# Designing a minibinder against a HAD-IIIA hydrolase

A protein surface that mixes oily and charged groups poses an awkward problem: a binder has to cover the first without stranding the second away from water. This site on a bacterial HAD-IIIA family hydrolase was such a surface, with phenylalanines interleaved with lysines along a strand and a helix alongside carrying both arginines and nonpolar residues.

The target sequence: MNEKIRKSLSNIKLLASDVDGVLTDGGLYYSESGLTFKKFNVKDGMAVRLLKEKGVYSALISTDSSDIPKMRAERLKMDFCITGSWDKLEKLKEICEELTISLDECAFIGDDVNDLEILNSVGLSFSPSDAVDSVRNSVDIVLKSKGGEGAFREAADLILSSK

The starting 74-residue minibinder: QTPADVFDANGVARIGGFDFPFPNFKSEKDRELAAEVYLELLEDPKFRALLAAGTSESYEKFASVILERVKERR

The predicted pose of the binder on its target:
Amino acid sequence: MNEKIRKSLSNIKLLASDVDGVLTDGGLYYSESGLTFKKFNVKDGMAVRLLKEKGVYSALISTDSSDIPKMRAERLKMDFCITGSWDKLEKLKEICEELTISLDECAFIGDDVNDLEILNSVGLSFSPSDAVDSVRNSVDIVLKSKGGEGAFREAADLILSSK
Amino acid sequence: QTPADVFDANGVARIGGFDFPFPNFKSEKDRELAAEVYLELLEDPKFRALLAAGTSESYEKFASVILERVKERR
């Protein structure tokens, strides 16, 4: 790991993440009646508590307008959960204003091209190992974990190890 | 293991290494019904085999059966 990345990790005060393709494997599950669920990996479960113990905030920022991202954020006790947002960078800037931090102190985990704007704007960008090629080629760190296989926890552990 | 151990107050079930939020199971009645279905599936060797297989896909199948059976009983 190069020295610039190590310094960036130590500077992070907020870990924000997409939901689908990062906390999940990207699968969509629907019934004929419209009932649904998502599948979240338990490996991510302790990440938020460990981040909080080191003074690092956590957020989900998702285009998904269902209740599912909020249910996950509540279970994990995340500090922020933004749903139904098509301008993730604008929402991250609002969070930064509330916390009195800069984008350089934020990390974001994204997996697809709609995340490129926010990924190119944060101080440290991550993708899961199975993100699309253009995202993997743009981020600072490509995680070893696939989406839904502990990618959020892996990013959190990297940040925590720098503190 | 109790129904509360399987589904939390917000309709999230833990199955194997995964959490499955079911936004449609928010009422206490829906959660109780889902827990009854879960316990019934544990009595059936076919569905115990899904848990024993221990893969992401087998747990998805198990969660899907819960969803369908709750729908049928509503």
């Amino acid at each position: 790991m190069n020295e610039k990345i190590r310094k960036s990790l130590s500077n992070i005060k907020l870990l924000a993440s997409d939901v689908d393709g990062v906390l999940t494997d990207g699968g969509l599950y629907y019934s004929e009646s419209g009932l649904t669920f998502k599948k979240f990996n338990v490996k991510d479960g302790m990440a938020v508590r460990l981040l909080k113990e080191k003074g690092v905030y956590s957020a989900l920022i998702s285009t998904d307008s269902s209740d599912i991202p909020k249910m996950r954020a509540e279970r994990l006790k995340m500090d922020f959960c933004i749903t139904g947002s098509w301008d993730k960078l604008e929402k991250l800037k609002e969070i930064c204003e509330e916390l009195t931090i800069s984008l350089d102190e934020c990390a974001f985990i994204g997996d697809d091209v709609n995340d490129l704007e926010i990924l190119n704007s944060v101080g440290l960008s991550f993708s899961p190992s199975d993100a699309v090629d253009s995202v993997r080629n743009s981020v600072d760190i490509v995680l070893k974990s696939k989406g839904g296989e502990g990618a959020f926890r892996e990013a959190a552990d990297l940040i925590l190890s720098s503190k | 293991q109790t129904p509360a151990d399987v589904f939390d107050a917000n309709g999230v079930a833990r199955i194997g290494g995964f959490d499955f939020p079911f936004p449609n199971f928010k009422s206490e009645k829906d959660r109780e019904l889902a827990a009854e279905v879960y316990l019934e599936l544990l009595e059936d060797p076919k569905f115990r085999a899904l848990l024993a297989a221990g893969t992401s896909e087998s747990y998805e199948k198990f969660a899907s059966v819960i969803l369908e059976r709750v729908k049928e009983r509503r």

All structures and binding effects described here were computed, and none was measured.

In the starting model, the binder's second strand ran along target residues F37 to V42, while its third helix lay against the loop from target Y29 to F37. Each round altered the running best, which was replaced only when a variant was predicted to bind better.

## The second strand and its flanks

In round 1, grafting F20W and A63I onto the starting design loosened its predicted grip. Both larger side chains kept their predecessors' partners, target F37 and K39 for position 20 and F37 for position 63. However, binder F22 lost its packing against F37, and binder E60 its packing against K39, suggesting that the added bulk displaced neighbors.

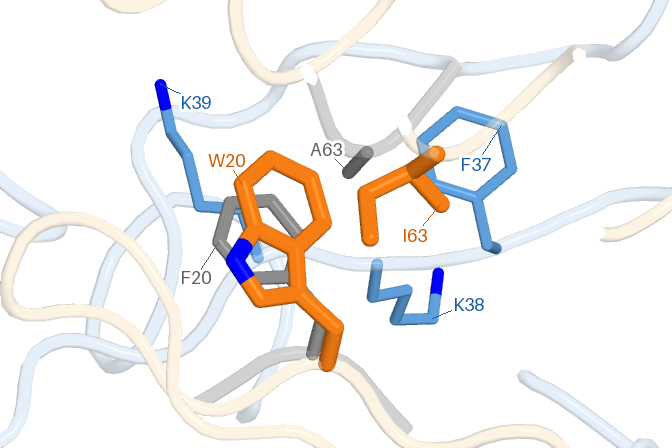
F20W and A63I beside target F37, K38 and K39, with old side chains gray, new ones orange and target residues blue. The close-ups each come from a single predicted structure, whose polar contacts are dashed; the description keeps to bonds found in a majority of the models.

Round 2 introduced D19V and S64T, with a strongly unfavorable predicted effect: no reliable binding arrangement emerged. Binder D19 had formed salt bridges with target R72 and R75 while its backbone hydrogen-bonded to target F40. Valine cannot balance those charges, a likelier culprit than the change to binder S64, which only grazed target F37.

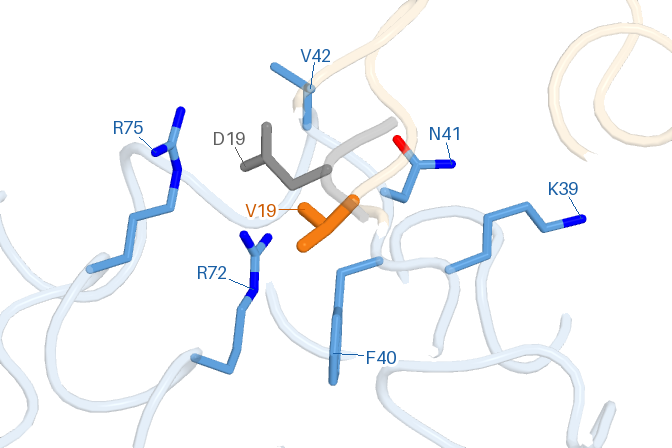
D19V, overlaid on the earlier pose, with target F40, R72 and R75.

Round 3 assessed N10Q and G17P, and modelled binding was stronger than that of the running best. Binder position 10 stayed peripheral, and proline preserved the backbone hydrogen bond to target V42. No contact gain explained the result, though proline may have stiffened the loop entering the strand. Both changes were carried forward.

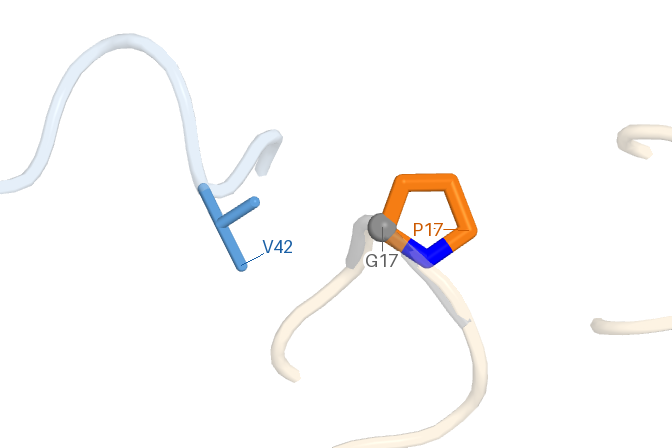
G17P next to target V42.

When D19M and A63L were introduced in round 4, predicted binding declined sharply, leaving no dependable pose. Methionine could reach toward the target arginines but offered them no negative charge. Leucine also added bulk where binder A63 had met target F37, so either change could have contributed.

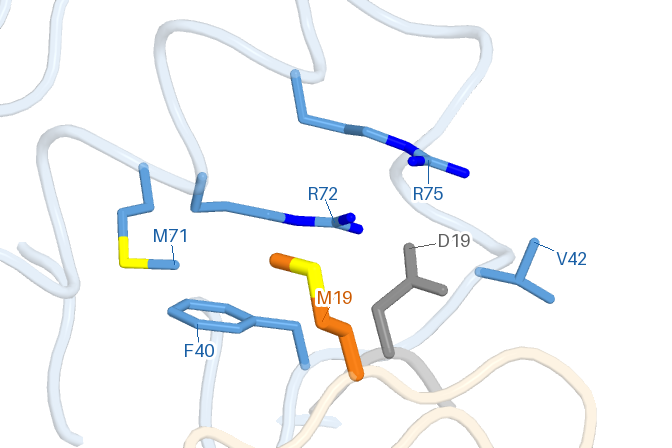
D19M among target F40, M71, R72 and R75.

Round 5 brought Q10F, F18D and A63Y, and the interface was predicted to bind far worse, with no trustworthy placement. Binder F18 had lain across target K39, F40 and N41, a surface that a short, charged aspartate would cover poorly. The new rings at binder positions 10 and 63 were possible causes too.

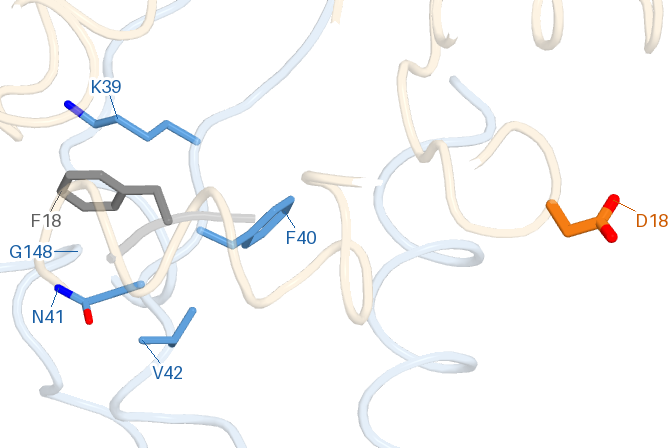
F18D, overlaid on the earlier pose, with target K39, F40 and N41.

## Around target K39

In round 6, grafting on D19N, F20Y and S56L greatly loosened the modelled grip, and the pose became uncertain. Asparagine keeps aspartate's shape without its charge, which again pointed to the salt bridges. But leucine also removed the hydroxyl that binder S56 had offered target K39, and tyrosine added one to a ring that had packed against target F37.

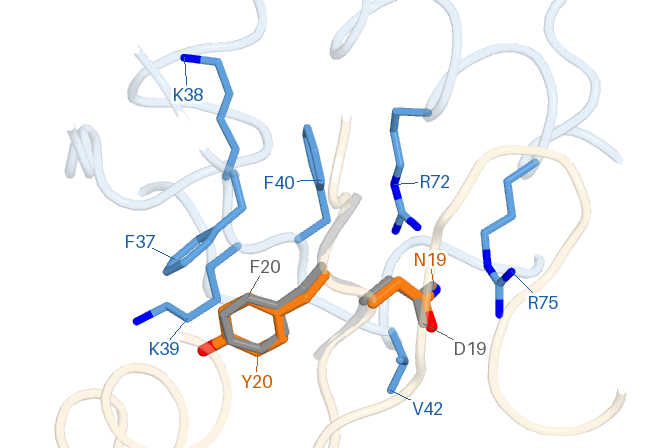
D19N and F20Y, overlaid on the earlier pose, with target F37, K39, R72 and R75.

Round 7 introduced S56E, S64I and L67S, and the predicted effect was unfavorable. Binder E56 traded a hydrogen bond for a salt bridge with target K39, but sat near acidic target D25 and E149, whose repulsion may have offset the gain. Binder I64 picked up packing on target F37, while the smaller S67 largely lost touch with target T36.

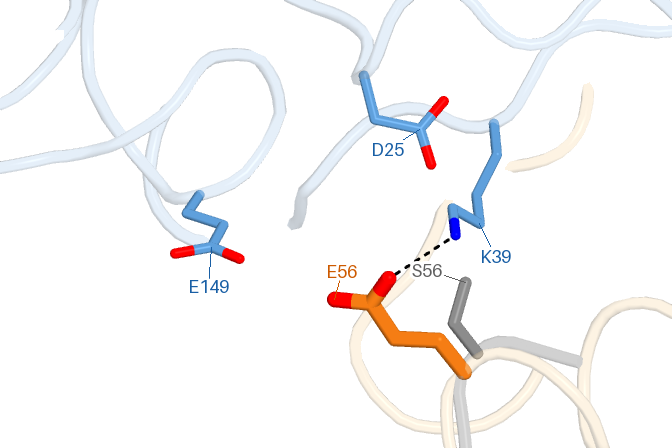
S56E with target D25, K39 and E149.

Round 8 assessed D8E, F20Y and S56K, whose computed binding was far weaker and lacked a convincing pose. Lysine put a positive charge where serine had hydrogen-bonded to target K39, a plausible source of repulsion. Glutamate kept the charge that binder D8 had paired with target R75 but changed its reach. The tyrosine's share was unclear.

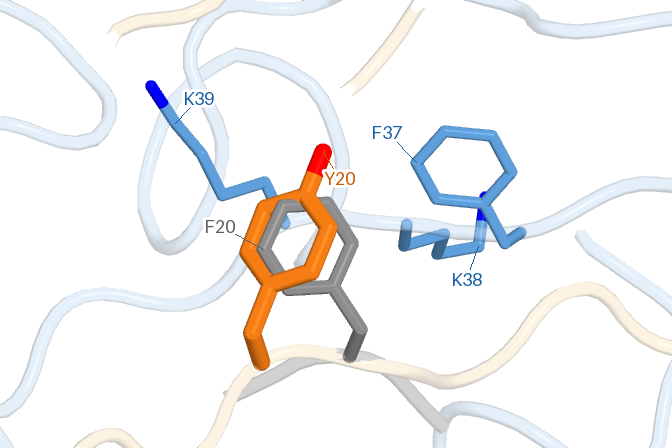
F20Y beside target F37, K38 and K39.

When P17I and F20W were introduced in round 9, predicted binding fell steeply and the binder could not be reliably placed. Isoleucine removed proline's backbone restraint beside target V42, and tryptophan may again have crowded the space by target F37 and K39.

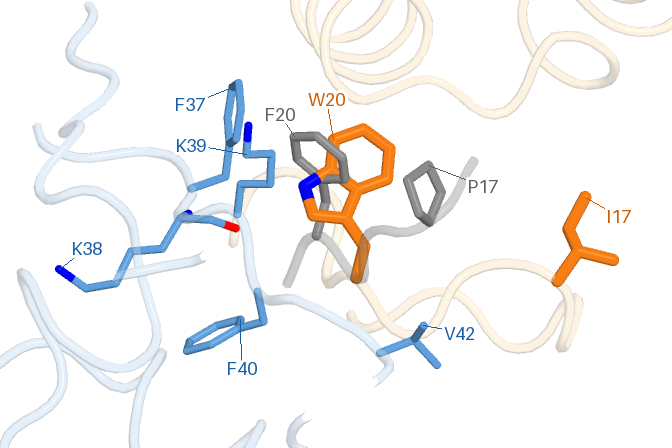
F20W and P17I along target F37 to F40 and V42.

## Between the target's strand and helix

Round 10 brought F20A and P23T, and the interface was predicted to bind far worse, without a settled pose. Alanine removed the ring covering target F37 and K39. Threonine replaced a rigid, nonpolar proline that had rested on target T36 and I68. Both plausibly cost hydrophobic contact.

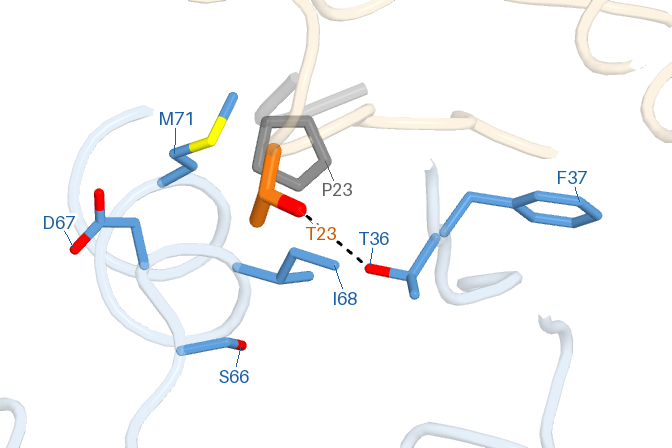
P23T near target T36, I68 and M71.

In round 11, grafting on P21K and S64T greatly loosened the predicted grip, yielding no credible complex. Binder P21 had nestled against target F40, I68 and M71. A lysine there would bring positive charge into an oily patch near target R72, although S64T was not tested alone.

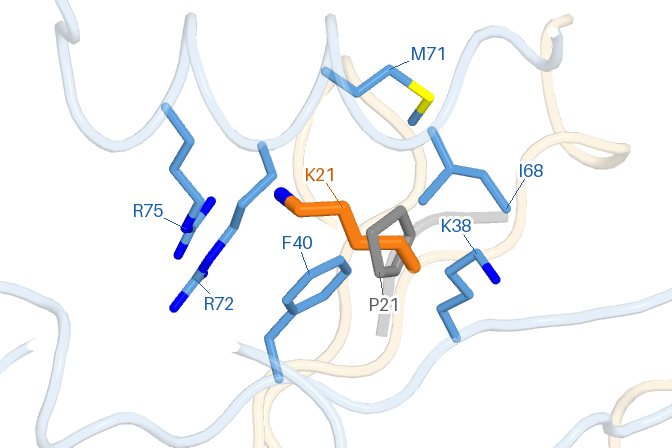
P21K among target F40, I68, M71 and R72.

Round 12 introduced D19Q and N24V, with a strongly unfavorable computed effect and no dependable pose. Binder N24 had only brushed the target's loop, so suspicion fell on the lost charge at binder position 19. Glutamine can hydrogen-bond to arginine but cannot form a salt bridge.

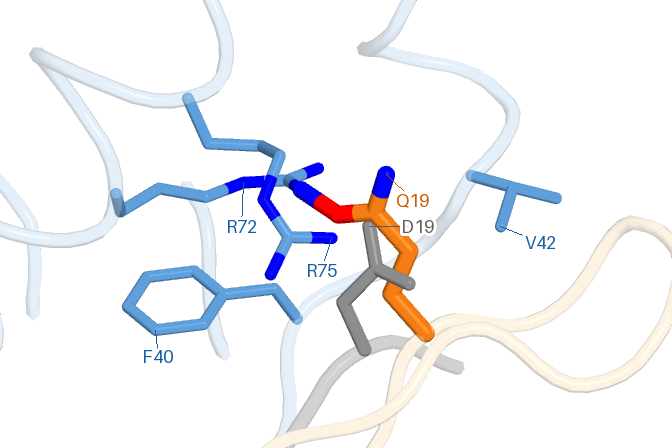
D19Q with target F40, R72 and R75.

Round 13 assessed G11P and F22H, and predicted binding was far weaker, with the placement unresolved. Histidine offered a smaller, more polar ring where binder F22 had packed on target F37. Binder G11 hardly touched the target, but proline there could have distorted the binder's first strand.

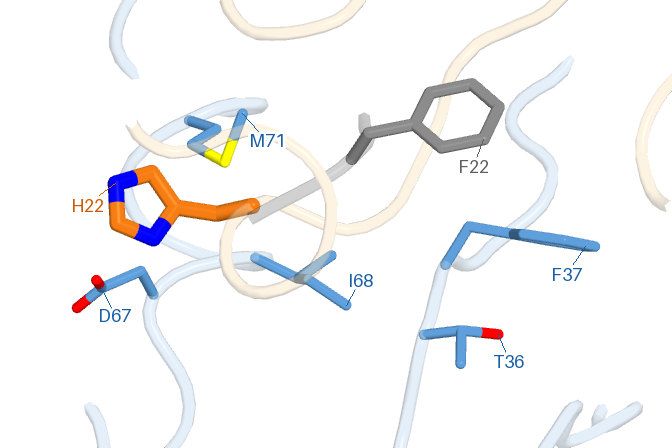
F22H, overlaid on the earlier pose, with target T36, F37 and I68.

When P21S, A63M and K71A were introduced in round 14, modelled binding improved greatly. Proline has no backbone NH to donate, whereas serine does, and binder S21 formed a new backbone hydrogen bond with target K38. It kept packing on target F40 but gave up I68 and M71. Binder M63 lay against target F37, perhaps helped by its flexibility, and binder A71 met target L35. Binder L67 also gained target Y30, while binder F18 retained only its packing on K39. The extended strand pairing was an attractive explanation, but no change was isolated. All three were carried forward.

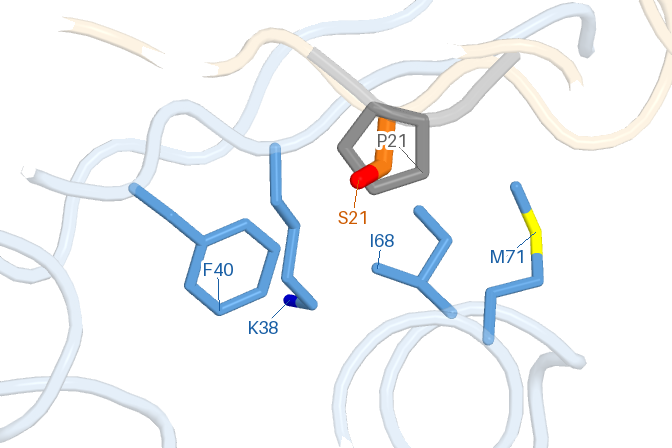
P21S with target K38, F40, I68 and M71.

## The aromatic residues and their polar neighbors

Round 15 brought F18M, F20Y and A71Y, and the interface was predicted to bind far worse. Locally, little looked amiss: binder M18 added target N41, Y20 kept its partners, and Y71 added target S33. Elsewhere, binder P23 lost target M71, K26 lost its salt bridge to target D67, and L67 lost target Y30. The larger rings may have shifted the binder.

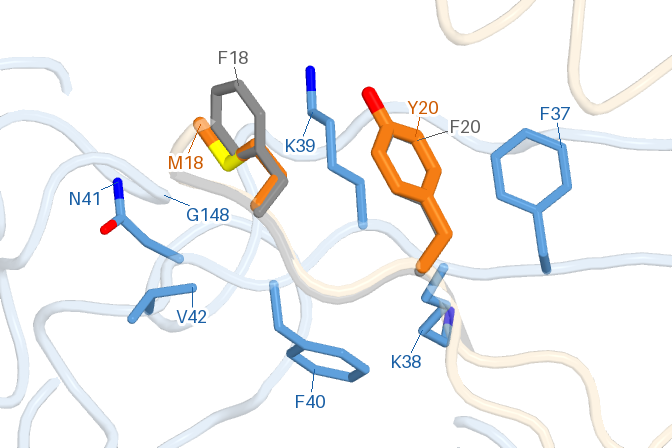
F18M and F20Y along target F37 to V42.

In round 16, grafting on V12E, F18E and E68Y greatly loosened the predicted grip, and no reliable pose remained. Binder V12 and F18 had packed on target R75 and K39. Glutamates might seem natural partners, but these positions may have depended on nonpolar contact with the side-chain stems. Tyrosine also added bulk where binder E68 had met target S31.

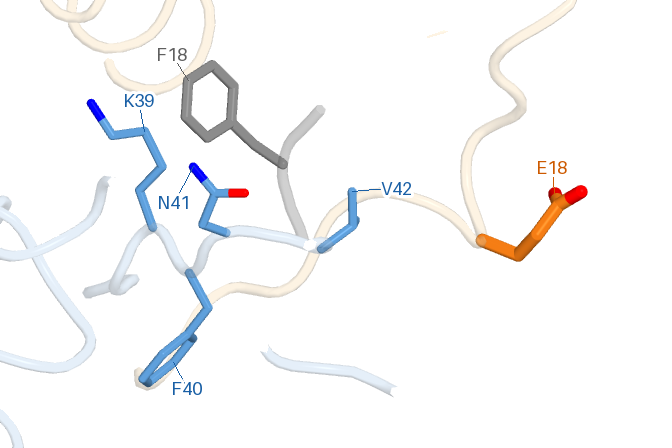
F18E, overlaid on the earlier pose, with target K39 to V42.

Round 17 introduced F18Y and E60S, and the predicted effect was favorable. Binder Y18 kept its ring on target K39, added packing on N41 and E149, and hydrogen-bonded to E149. Binder S60 surrendered a salt bridge to K39 but hydrogen-bonded to both K39 and target Y29, and no longer placed an acid near target D25. These gains apparently outweighed even binder D19's loss of its salt bridge to target R75, leaving the one to R72. Both changes were carried forward.

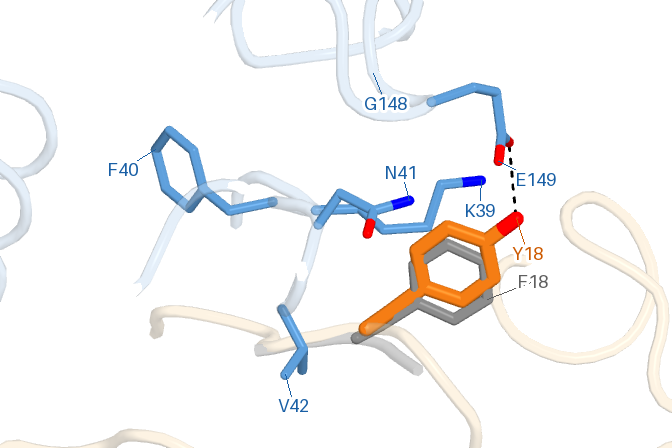
F18Y with target K39, N41 and E149.

Round 18 assessed S21D and R74K, and computed binding was on par with the running best. Binder D21 kept the backbone bond to target K38 and added packing on target M71 and a salt bridge to R72. Binder K74 lost most of arginine's contact with target L35. These effects may have cancelled, and neither change was kept.

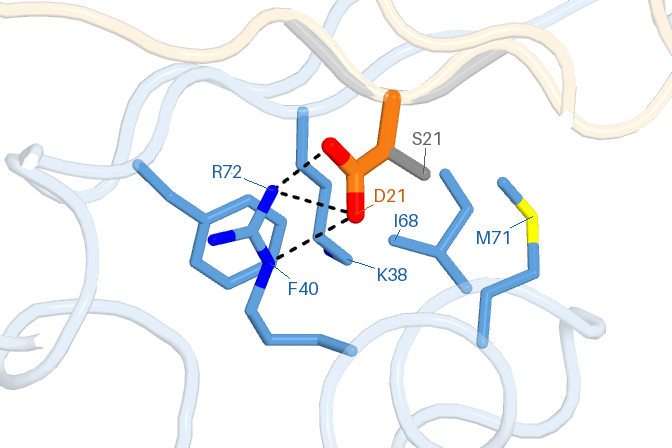
S21D with target K38, F40, M71 and R72.

## What the target wants

The overall best design came from round 17. It carried N10Q, G17P, F18Y, P21S, E60S, A63M and K71A, had a confidently modelled interface, and was predicted to bind far better than the start.

Its sequence: QTPADVFDAQGVARIGPYDFSFPNFKSEKDRELAAEVYLELLEDPKFRALLAAGTSESYSKFMSVILERVAERR

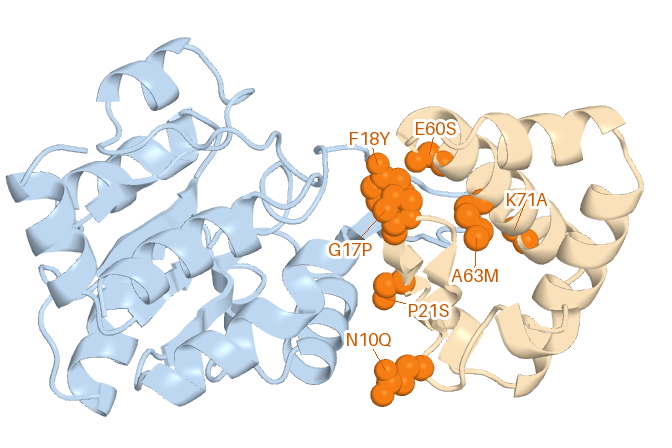
The final complex, with the target pale blue, the binder pale orange and side chains that differ from the start shown as orange spheres.

Because changes always came in groups, preferences at single positions remained inferences. The predictions favored backbone pairing from binder positions 17, 19 and 21 to target V42, F40 and K38, with proline at 17 and serine or aspartate at 21. They favored aspartate at 19, facing target R72: every variant with a neutral replacement lost its pose.

On the nonpolar side, they favored binder F20, F22 and M63 around target F37, with P23, L67 and a small residue at 71 covering the adjoining surface. Around target K39, which has acidic neighbors, they favored tyrosine at binder position 18 and serines at 56 and 60.

The predictions argued against resizing the ring at binder position 20, placing acids at 18, charging position 56, or putting lysine at 21. On this surface, an opposite charge nearby was not enough to make a charged side chain a good choice.